# Nanobody design review: a Bifidobacterium KTSC domain-containing protein

The target is a KTSC domain-containing protein from Bifidobacterium.

Target sequence: MSNLLEANGLRLGYTAKTVTVVEPATGFKIVFNNDGTVRSNTFPDEALPLVKGYFKRSYPFVEDARAVDREYA

Starting nanobody, numbered sequentially rather than by an antibody scheme: EVQLVESGGGVVQPGGSLRLSCAASGFTFRNHAMSWVRQAPGKGPEWVSSIAGRTGYTLYADSVKGRFTISRDNSKNTLYLQMNSLRPEDTALYYCAKELLLGLSADYSSQGTLVTVSS

Computed backbone of the complex, before any changes:
Amino acid sequence: MSNLLEANGLRLGYTAKTVTVVEPATGFKIVFNNDGTVRSNTFPDEALPLVKGYFKRSYPFVEDARAVDREYA
Amino acid sequence: EVQLVESGGGVVQPGGSLRLSCAASGFTFRNHAMSWVRQAPGKGPEWVSSIAGRTGYTLYADSVKGRFTISRDNSKNTLYLQMNSLRPEDTALYYCAKELLLGLSADYSSQGTLVTVSS
Repeated sequence: MSNLLEANGLRLGYTAKTVTVVEPATGFKIVFNNDGTVRSNTFPDEALPLVKGYFKRSYPFVEDARAVDREYA
Repeated sequence: EVQLVESGGGVVQPGGSLRLSCAASGFTFRNHAMSWVRQAPGKGPEWVSSIAGRTGYTLYADSVKGRFTISRDNSKNTLYLQMNSLRPEDTALYYCAKELLLGLSADYSSQGTLVTVSS
């Protein structure tokens, strides 16, 4: 999994099929499918709107990084 | 080796404008997202803005949205931050960062460029 974005205490990484957000201070983790549905989650329910918002805003960076990966594959 | 050199800081009055530059070398600039981060006296680092390498998609912290504009020129390996409507709380040392800023654990090897907003 490639790390791509770390801001506000959250780290974002990706694979070809998934995007993962981790909070390193707590170890909380959420895995999104590319369509935004949740594959797995250990964040508390009250944090979900924040981490889902972070995913949505950051997703274009994931697409940009995947385009680079495909060029050099 | 990666080198990032910031410039364009200075002293301005509230409401003023500055444009920061970041000259990059040692990596394929267009392949990497770039970020601006600032650190005010006595505080930890604060992410300001990021821009994607290929698409130029931008993202801003709420505190600067509408006032700051991040841009890049991939032909010149240069990142920019246009800062308008500056406020005293924007006073900070500004750094650029390759990819993501590891804000809590980032190792800043560059000097940054100082912005002071004071009447």

All structures and binding effects here are computed, not measured, and may be mistaken.

## The binder loop facing the target strand

The first variant changes binder Arg30 to Ser and Leu100 to Gln. Arg30 only grazes target Tyr72, while Leu100 rests against target Leu4 and Leu5. Predicted affinity is far lower than for the starting design, which remains the running best. No reliable pose emerges. A polar amide may suit those leucines poorly, though either mutation could be responsible.

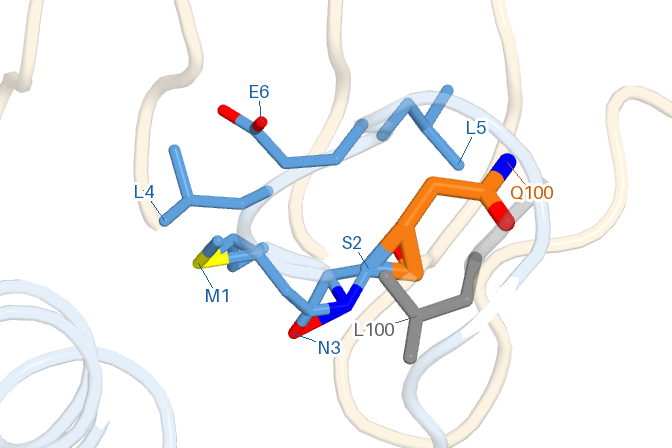
Binder Leu100 to Gln beside target Met1 through Glu6, with the old side chain gray, the new one orange and target residues blue. The close-ups each come from a single predicted structure, whose polar contacts are dashed; the text follows the consensus of the predictions, so the two can differ.

Next, binder Thr55 to Ser accompanies Leu100 to Gly. Thr55 hydrogen-bonds through its backbone to target Asp64, and Leu100 covers target Leu4 and Leu5. This variant comes out ahead in the prediction and becomes the running best. Ser55 keeps the backbone bond and adds a side-chain bond to Asp64. Gly100 makes little contact, but binder Glu99 gains a backbone-to-backbone hydrogen bond with target Glu6. Either new bond might compensate for the lost leucine packing.

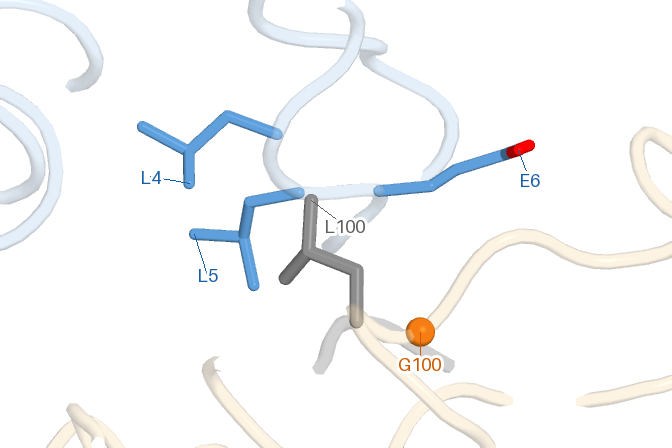
Binder Leu100 to Gly beside target Leu4, Leu5 and Glu6.

On that background, binder Gly100 to Thr and Leu102 to Gly alter two residues that only brush target Glu6. The pair is predicted to destabilize the complex greatly and is dropped. Thr100 meets target Leu5, but the Glu99 backbone bond disappears, as does contact between binder Trp47 and target Asn8. A branched threonine may hinder the loop's approach to the strand, or Gly102 may loosen the loop.

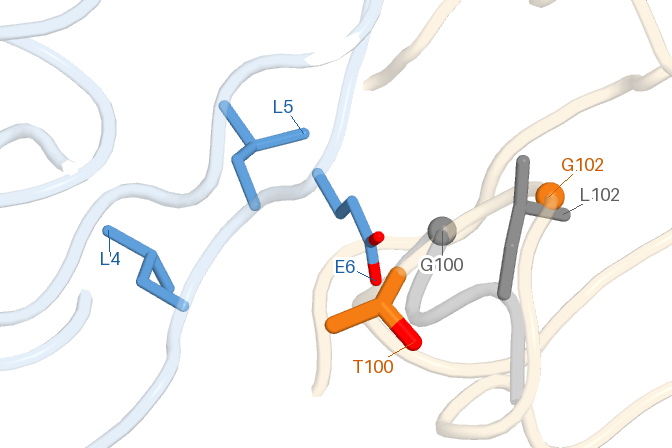
Binder Gly100 to Thr and Leu102 to Gly near target Leu4, Leu5 and Glu6.

## The helix face around target Phe61 and Asp64

Binder Ala52 to Leu comes with Tyr57 to Phe. Ala52 lies against target Phe61 and Asp64, while Tyr57 covers target Pro60 and Phe61 and hydrogen-bonds to the backbone of target Arg57. Predicted affinity decreases sharply, leaving the running best unchanged. The binder cannot be placed with confidence. Leucine may crowd the helix, although the missing tyrosine hydroxyl could also matter.

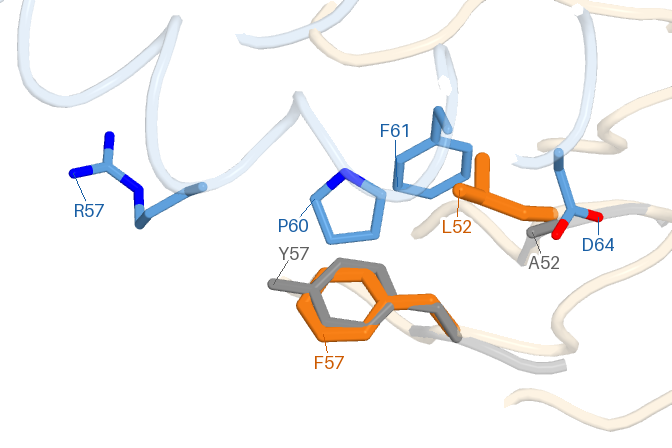
Binder Tyr57 to Phe and Ala52 to Leu, laid onto the earlier design's pose, with target Arg57, Pro60, Phe61 and Asp64.

Binder Tyr57 to His replaces the same ring, while Leu102 to Phe changes a residue at the fringe of target Glu6. The pair is predicted to be tolerated, with about the same affinity, and is not carried forward. His57 retains the packing but not the bond to target Arg57, and Phe102 stays peripheral. Binder residues 52 to 54 lose some contact with target Asp64, while binder Leu104 reaches target Asn3. The tyrosine's hydrogen bond appears dispensable.

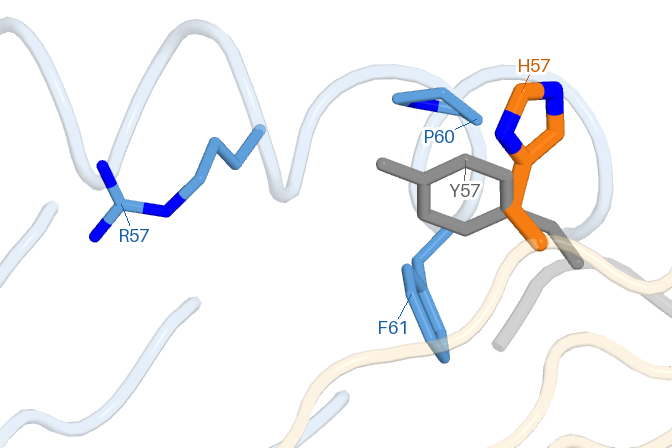
Binder Tyr57 to His beside target Arg57, Pro60 and Phe61.

Another variant combines binder Gly53 to Ala with Tyr57 to Ala. Gly53 bonds to target Asp64 through its backbone, and Tyr57 spans target Arg57, Pro60 and Phe61. Predicted affinity increases, and both mutations join Ser55 and Gly100 in the running best. Ala53 preserves the backbone bond, and Ala57 still touches Pro60 and Phe61. The bond to target Arg57 is gone, as are the contacts of binder Ala52, Arg54 and Glu99 with target Asp64, Val68 and Glu6, respectively. These losses do not explain the gain; replacing glycine may steady the loop.

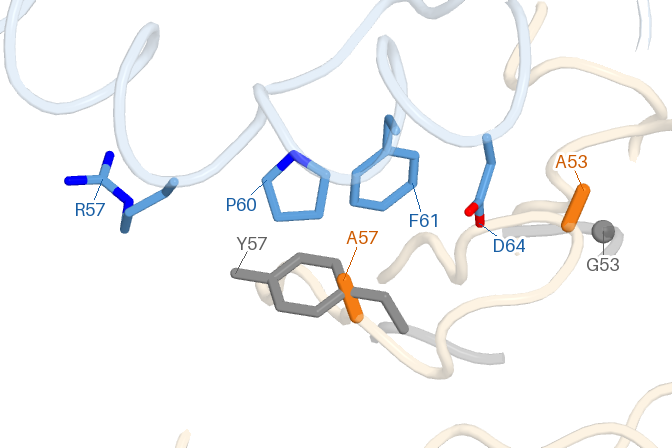
Binder Tyr57 to Ala and Gly53 to Ala with target Arg57, Pro60, Phe61 and Asp64.

Binder Ser35 to Trp and Ser50 to Leu follow. Ser35 scarcely reaches target Leu5, whereas Ser50 sits against target Phe61. The combination is predicted to be severely damaging and is set aside. With no dependable pose, the cause is uncertain, but larger side chains may take up the space that Phe61 needs.

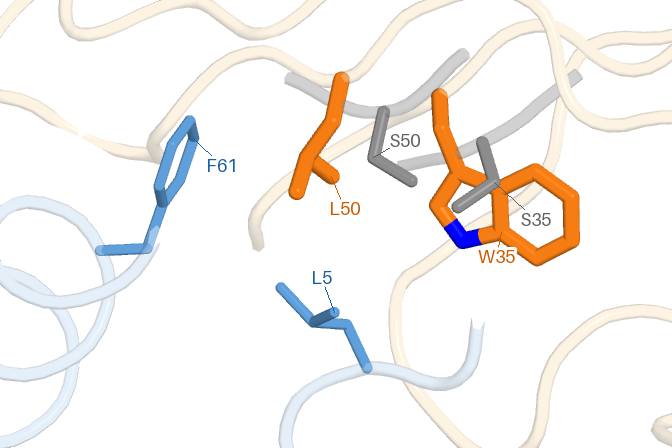
Binder Ser50 to Leu and Ser35 to Trp near target Leu5 and Phe61.

Binder Ala52 to Val and Ala53 to Pro change a contact with target Phe61 and a backbone bond to target Asp64, respectively. The variant comes out far behind the running best in the prediction, and its placement is unresolved. Proline has no backbone NH to donate to an aspartate, and valine adds bulk beside the ring, so both are plausible causes.

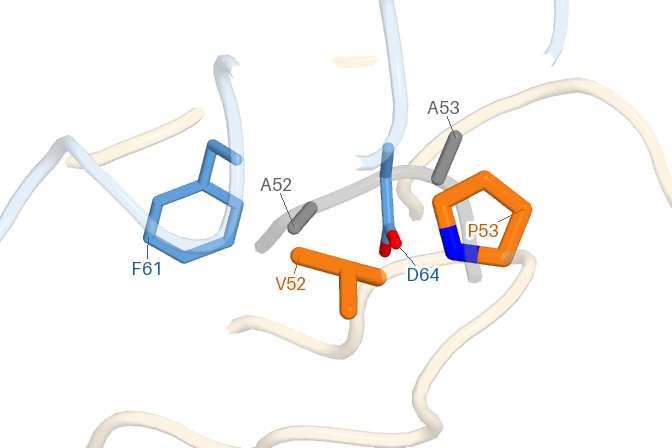
Binder Ala52 to Val and Ala53 to Pro beside target Phe61 and Asp64.

Binder Ala52 to Val then appears with Ala53 to Gly, affecting the same contacts with target Phe61 and Asp64. Predicted affinity is again much lower, without a trustworthy pose, and both alanines stay. Earlier designs accommodate Gly53, so suspicion falls on the bulk of Val52, although those designs also carry a ring at binder position 57.

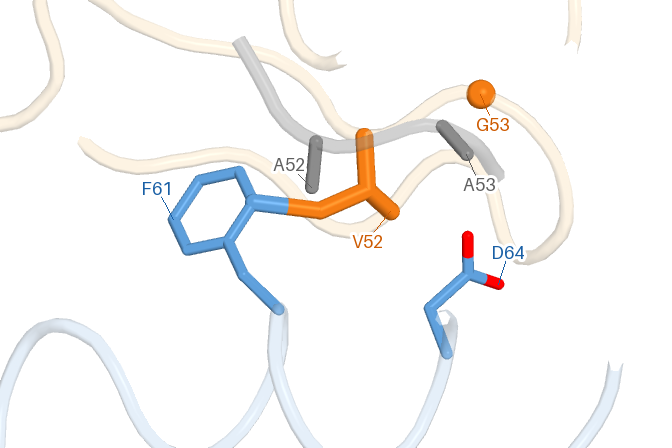
Binder Ala52 to Val and Ala53 to Gly beside target Phe61 and Asp64.

The next pair is binder Ser55 to Ala and Ala57 to Thr. Ser55 holds target Asp64 through both backbone and hydroxyl, and Ala57 touches target Pro60 and Phe61. Predicted affinity decreases steeply, so neither is kept. Thr57 maintains the packing, but Ala55 has no lasting target contact. Binder Arg54 loses its salt bridge to target Glu71, and the hydrogen bond to target Tyr72 passes from binder Asn31 to Arg30. A weaker hold on Asp64 is a likely contributor.

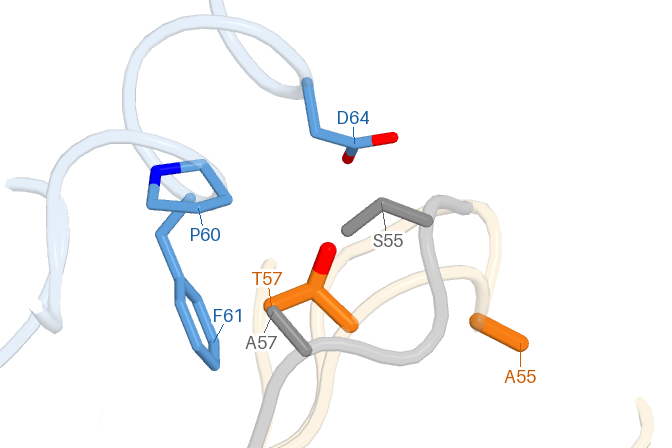
Binder Ala57 to Thr and Ser55 to Ala with target Pro60, Phe61 and Asp64.

## The binder strands beside target Arg57 and Phe61

Binder Thr58 to Val is paired with Leu59 to Arg. Thr58 hardly meets target Phe61, while Leu59 leans on target Arg57 and Phe61. The mutations are predicted to strongly destabilize the complex and are discarded. No convincing arrangement is found. Placing a positive charge beside the target's arginine could cause repulsion.

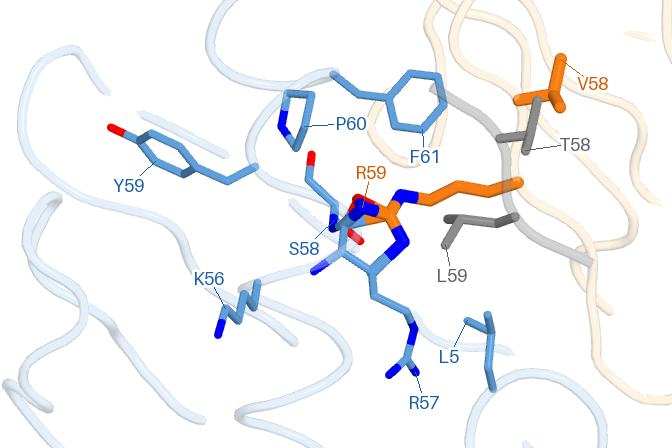
Binder Leu59 to Arg and Thr58 to Val near target Leu5 and Lys56 through Phe61.

Binder Ser50 to Tyr and Thr58 to Met both lie near target Phe61, which Ser50 contacts directly and Thr58 only marginally. In the prediction, this variant comes out far behind the running best. Its pose is uncertain, but the result fits the idea that room is limited at position 50.

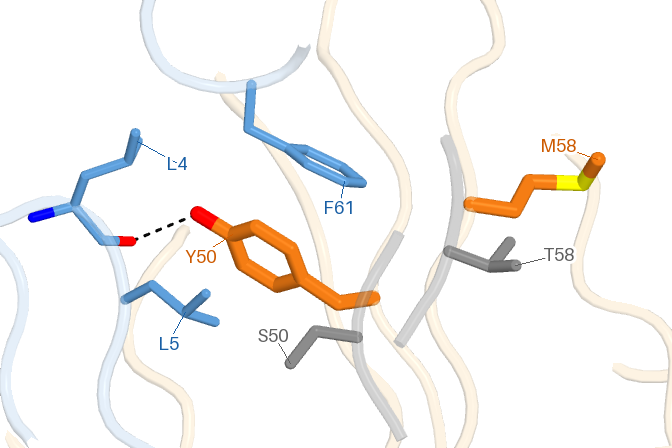
Binder Ser50 to Tyr and Thr58 to Met near target Leu4, Leu5 and Phe61.

Binder Arg30 to Leu comes with Leu59 to Phe. Arg30 skims target Glu71 and Tyr72, and Leu59 contacts target Arg57 and Phe61. Predicted affinity is far lower, and the running best stands. There is no reliable complex to inspect. A rigid ring may fit less well than leucine, or Arg30 may matter through its charge near Glu71.

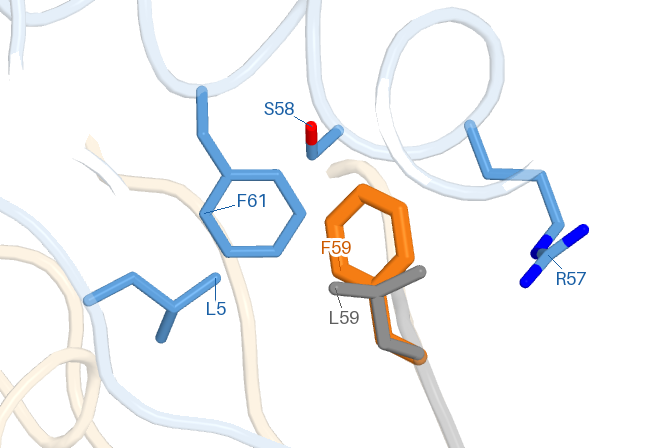
Binder Leu59 to Phe, laid onto the earlier design's pose, with target Leu5, Arg57, Ser58 and Phe61.

## The target helix from Asp64 to Tyr72, and the strand edge

Binder Ala52 to Leu returns alongside Arg54 to Phe. Ala52 touches target Phe61, while Arg54 makes a backbone bond to target Asp64 and a salt bridge to target Glu71. The pair is predicted to be highly damaging and is not retained. In a shifted pose, Leu52 meets target Phe61 and Asp64, and Phe54 lies along target Ala67, Val68 and Glu71. Binder Glu99 and Leu101 reach the target strand, but binder Trp47 leaves target Ala7 and Asn8, and binder Asn31 loses its bond to target Tyr72. The added packing apparently cannot replace those contacts and the salt bridge.

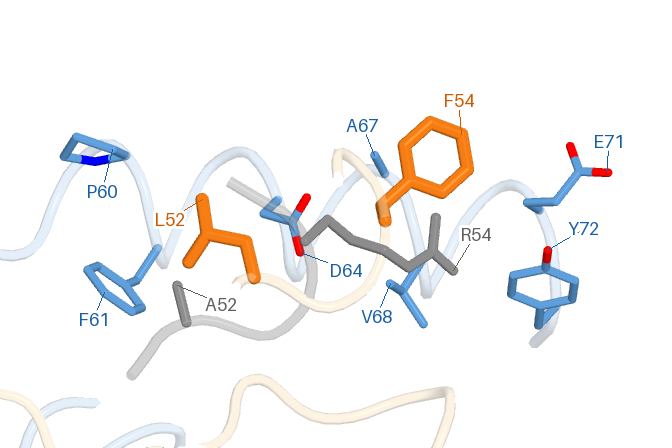
Binder Arg54 to Phe and Ala52 to Leu along target Phe61, Asp64, Ala67, Val68 and Glu71.

Binder Arg54 to Asn and Gly100 to His replace the partner of target Glu71 and a residue just reaching target Leu5 and Glu6. Predicted affinity decreases greatly against the running best. Asn54 bonds to target Asp64 and His100 meets target Leu4, but the salt bridge is absent. Despite new contacts elsewhere, binder Asn31 lets go of target Val68 and Tyr72, suggesting a looser hold on this end of the helix.

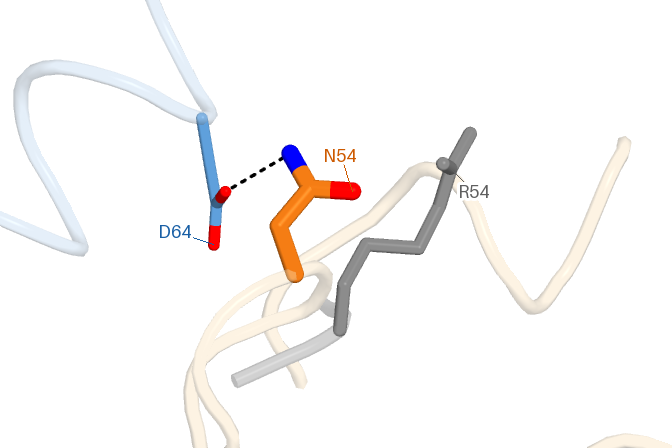
Binder Arg54 to Asn beside target Asp64, with the old binder laid onto the new pose.

Binder Ser35 to Phe accompanies Arg54 to Ser. Ser35 lightly touches target Leu5, and Arg54 engages target Asp64 and Glu71. The variant comes out far behind in the prediction and is dropped. Phe35 only grazes target Phe61, Ser54 keeps neither of arginine's bonds, and binder Asn31 again loses target Val68 and Tyr72. Arg54 may help position the neighboring loop as well as supply charge.

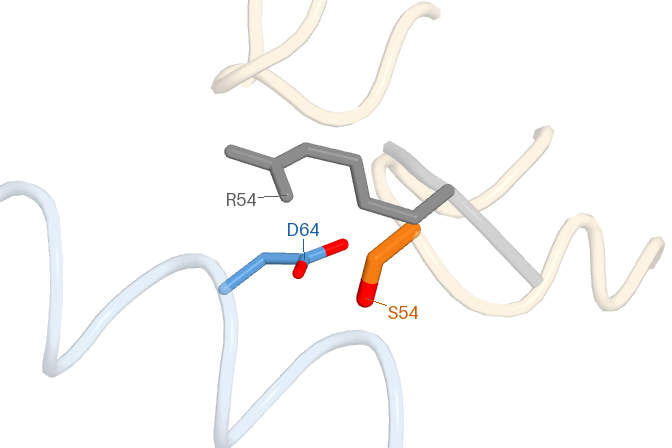
Binder Arg54 to Ser beside target Asp64, with the old binder laid onto the new pose.

Binder Asn31 to Leu is combined with Ser50 to Val. Asn31 rests on target Val68 and hydrogen-bonds to target Tyr72, while Ser50 adjoins target Phe61. Predicted affinity is much lower than for the running best. Leu31 makes only glancing contact and cannot supply the side-chain bond. Val50 still meets Phe61, but binder Ala33 no longer does, perhaps because valine disturbs the fit around the ring.

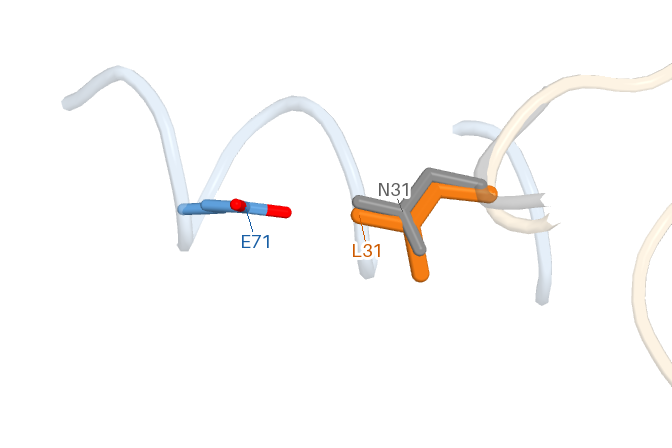
Binder Asn31 to Leu near target Glu71, with the old binder laid onto the new pose.

Binder Ala53 to Lys and Gly100 to Arg introduce long, positive side chains. Ala53 bonds through its backbone to target Asp64, and Gly100 brushes target Leu5 and Glu6. Together they are predicted to destabilize the complex severely, and neither is adopted. The binding geometry is unresolved; their bulk may outweigh any attraction to the nearby acidic residues.

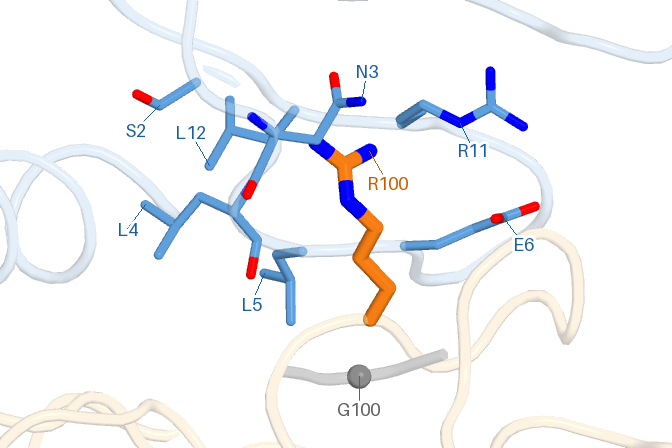
Binder Gly100 to Arg, laid onto the earlier design's pose, near target Ser2 through Glu6, Arg11 and Leu12.

## The interface as a whole

The best design overall carries Gly53 to Ala, Thr55 to Ser, Tyr57 to Ala and Leu100 to Gly. Its predicted affinity is far higher than the starting nanobody's, and its interface is modelled with confidence.

Final sequence: EVQLVESGGGVVQPGGSLRLSCAASGFTFRNHAMSWVRQAPGKGPEWVSSIAARSGATLYADSVKGRFTISRDNSKNTLYLQMNSLRPEDTALYYCAKEGLLGLSADYSSQGTLVTVSS

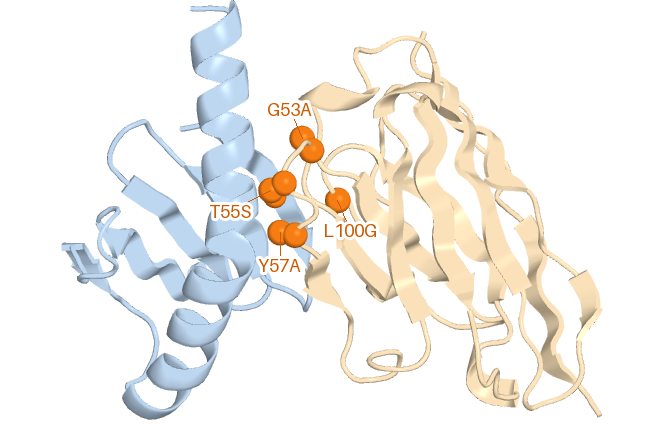
The final complex, with the target pale blue, the binder pale orange and side chains that differ from the start as orange spheres.

The predictions favor a compact surface around target Phe61, formed by binder Ala33, Ser50, Ala52 and Ala57 and bordered by Leu59. Position 57 can hold a ring but does not appear to need one. Target Asp64 is best served by the backbone of binder residues 53 to 55, together with the small hydroxyl side chain of Ser55.

Farther along the helix, the favored partners are a positive Arg54 for target Glu71 and a polar Asn31 that lies on target Val68 and bonds to Tyr72. At the strand, the binder's aromatic Trp47 covers target Ala7 and Asn8, and glycine suffices at binder position 100.

Because the mutations come in pairs, rules for single positions remain inferences. Within that limit, the predictions argue against enlarging binder positions 35, 50 or 52, replacing Asn31, Arg54 or Leu59, removing the hydroxyl at 55, or placing polar or charged side chains at 100.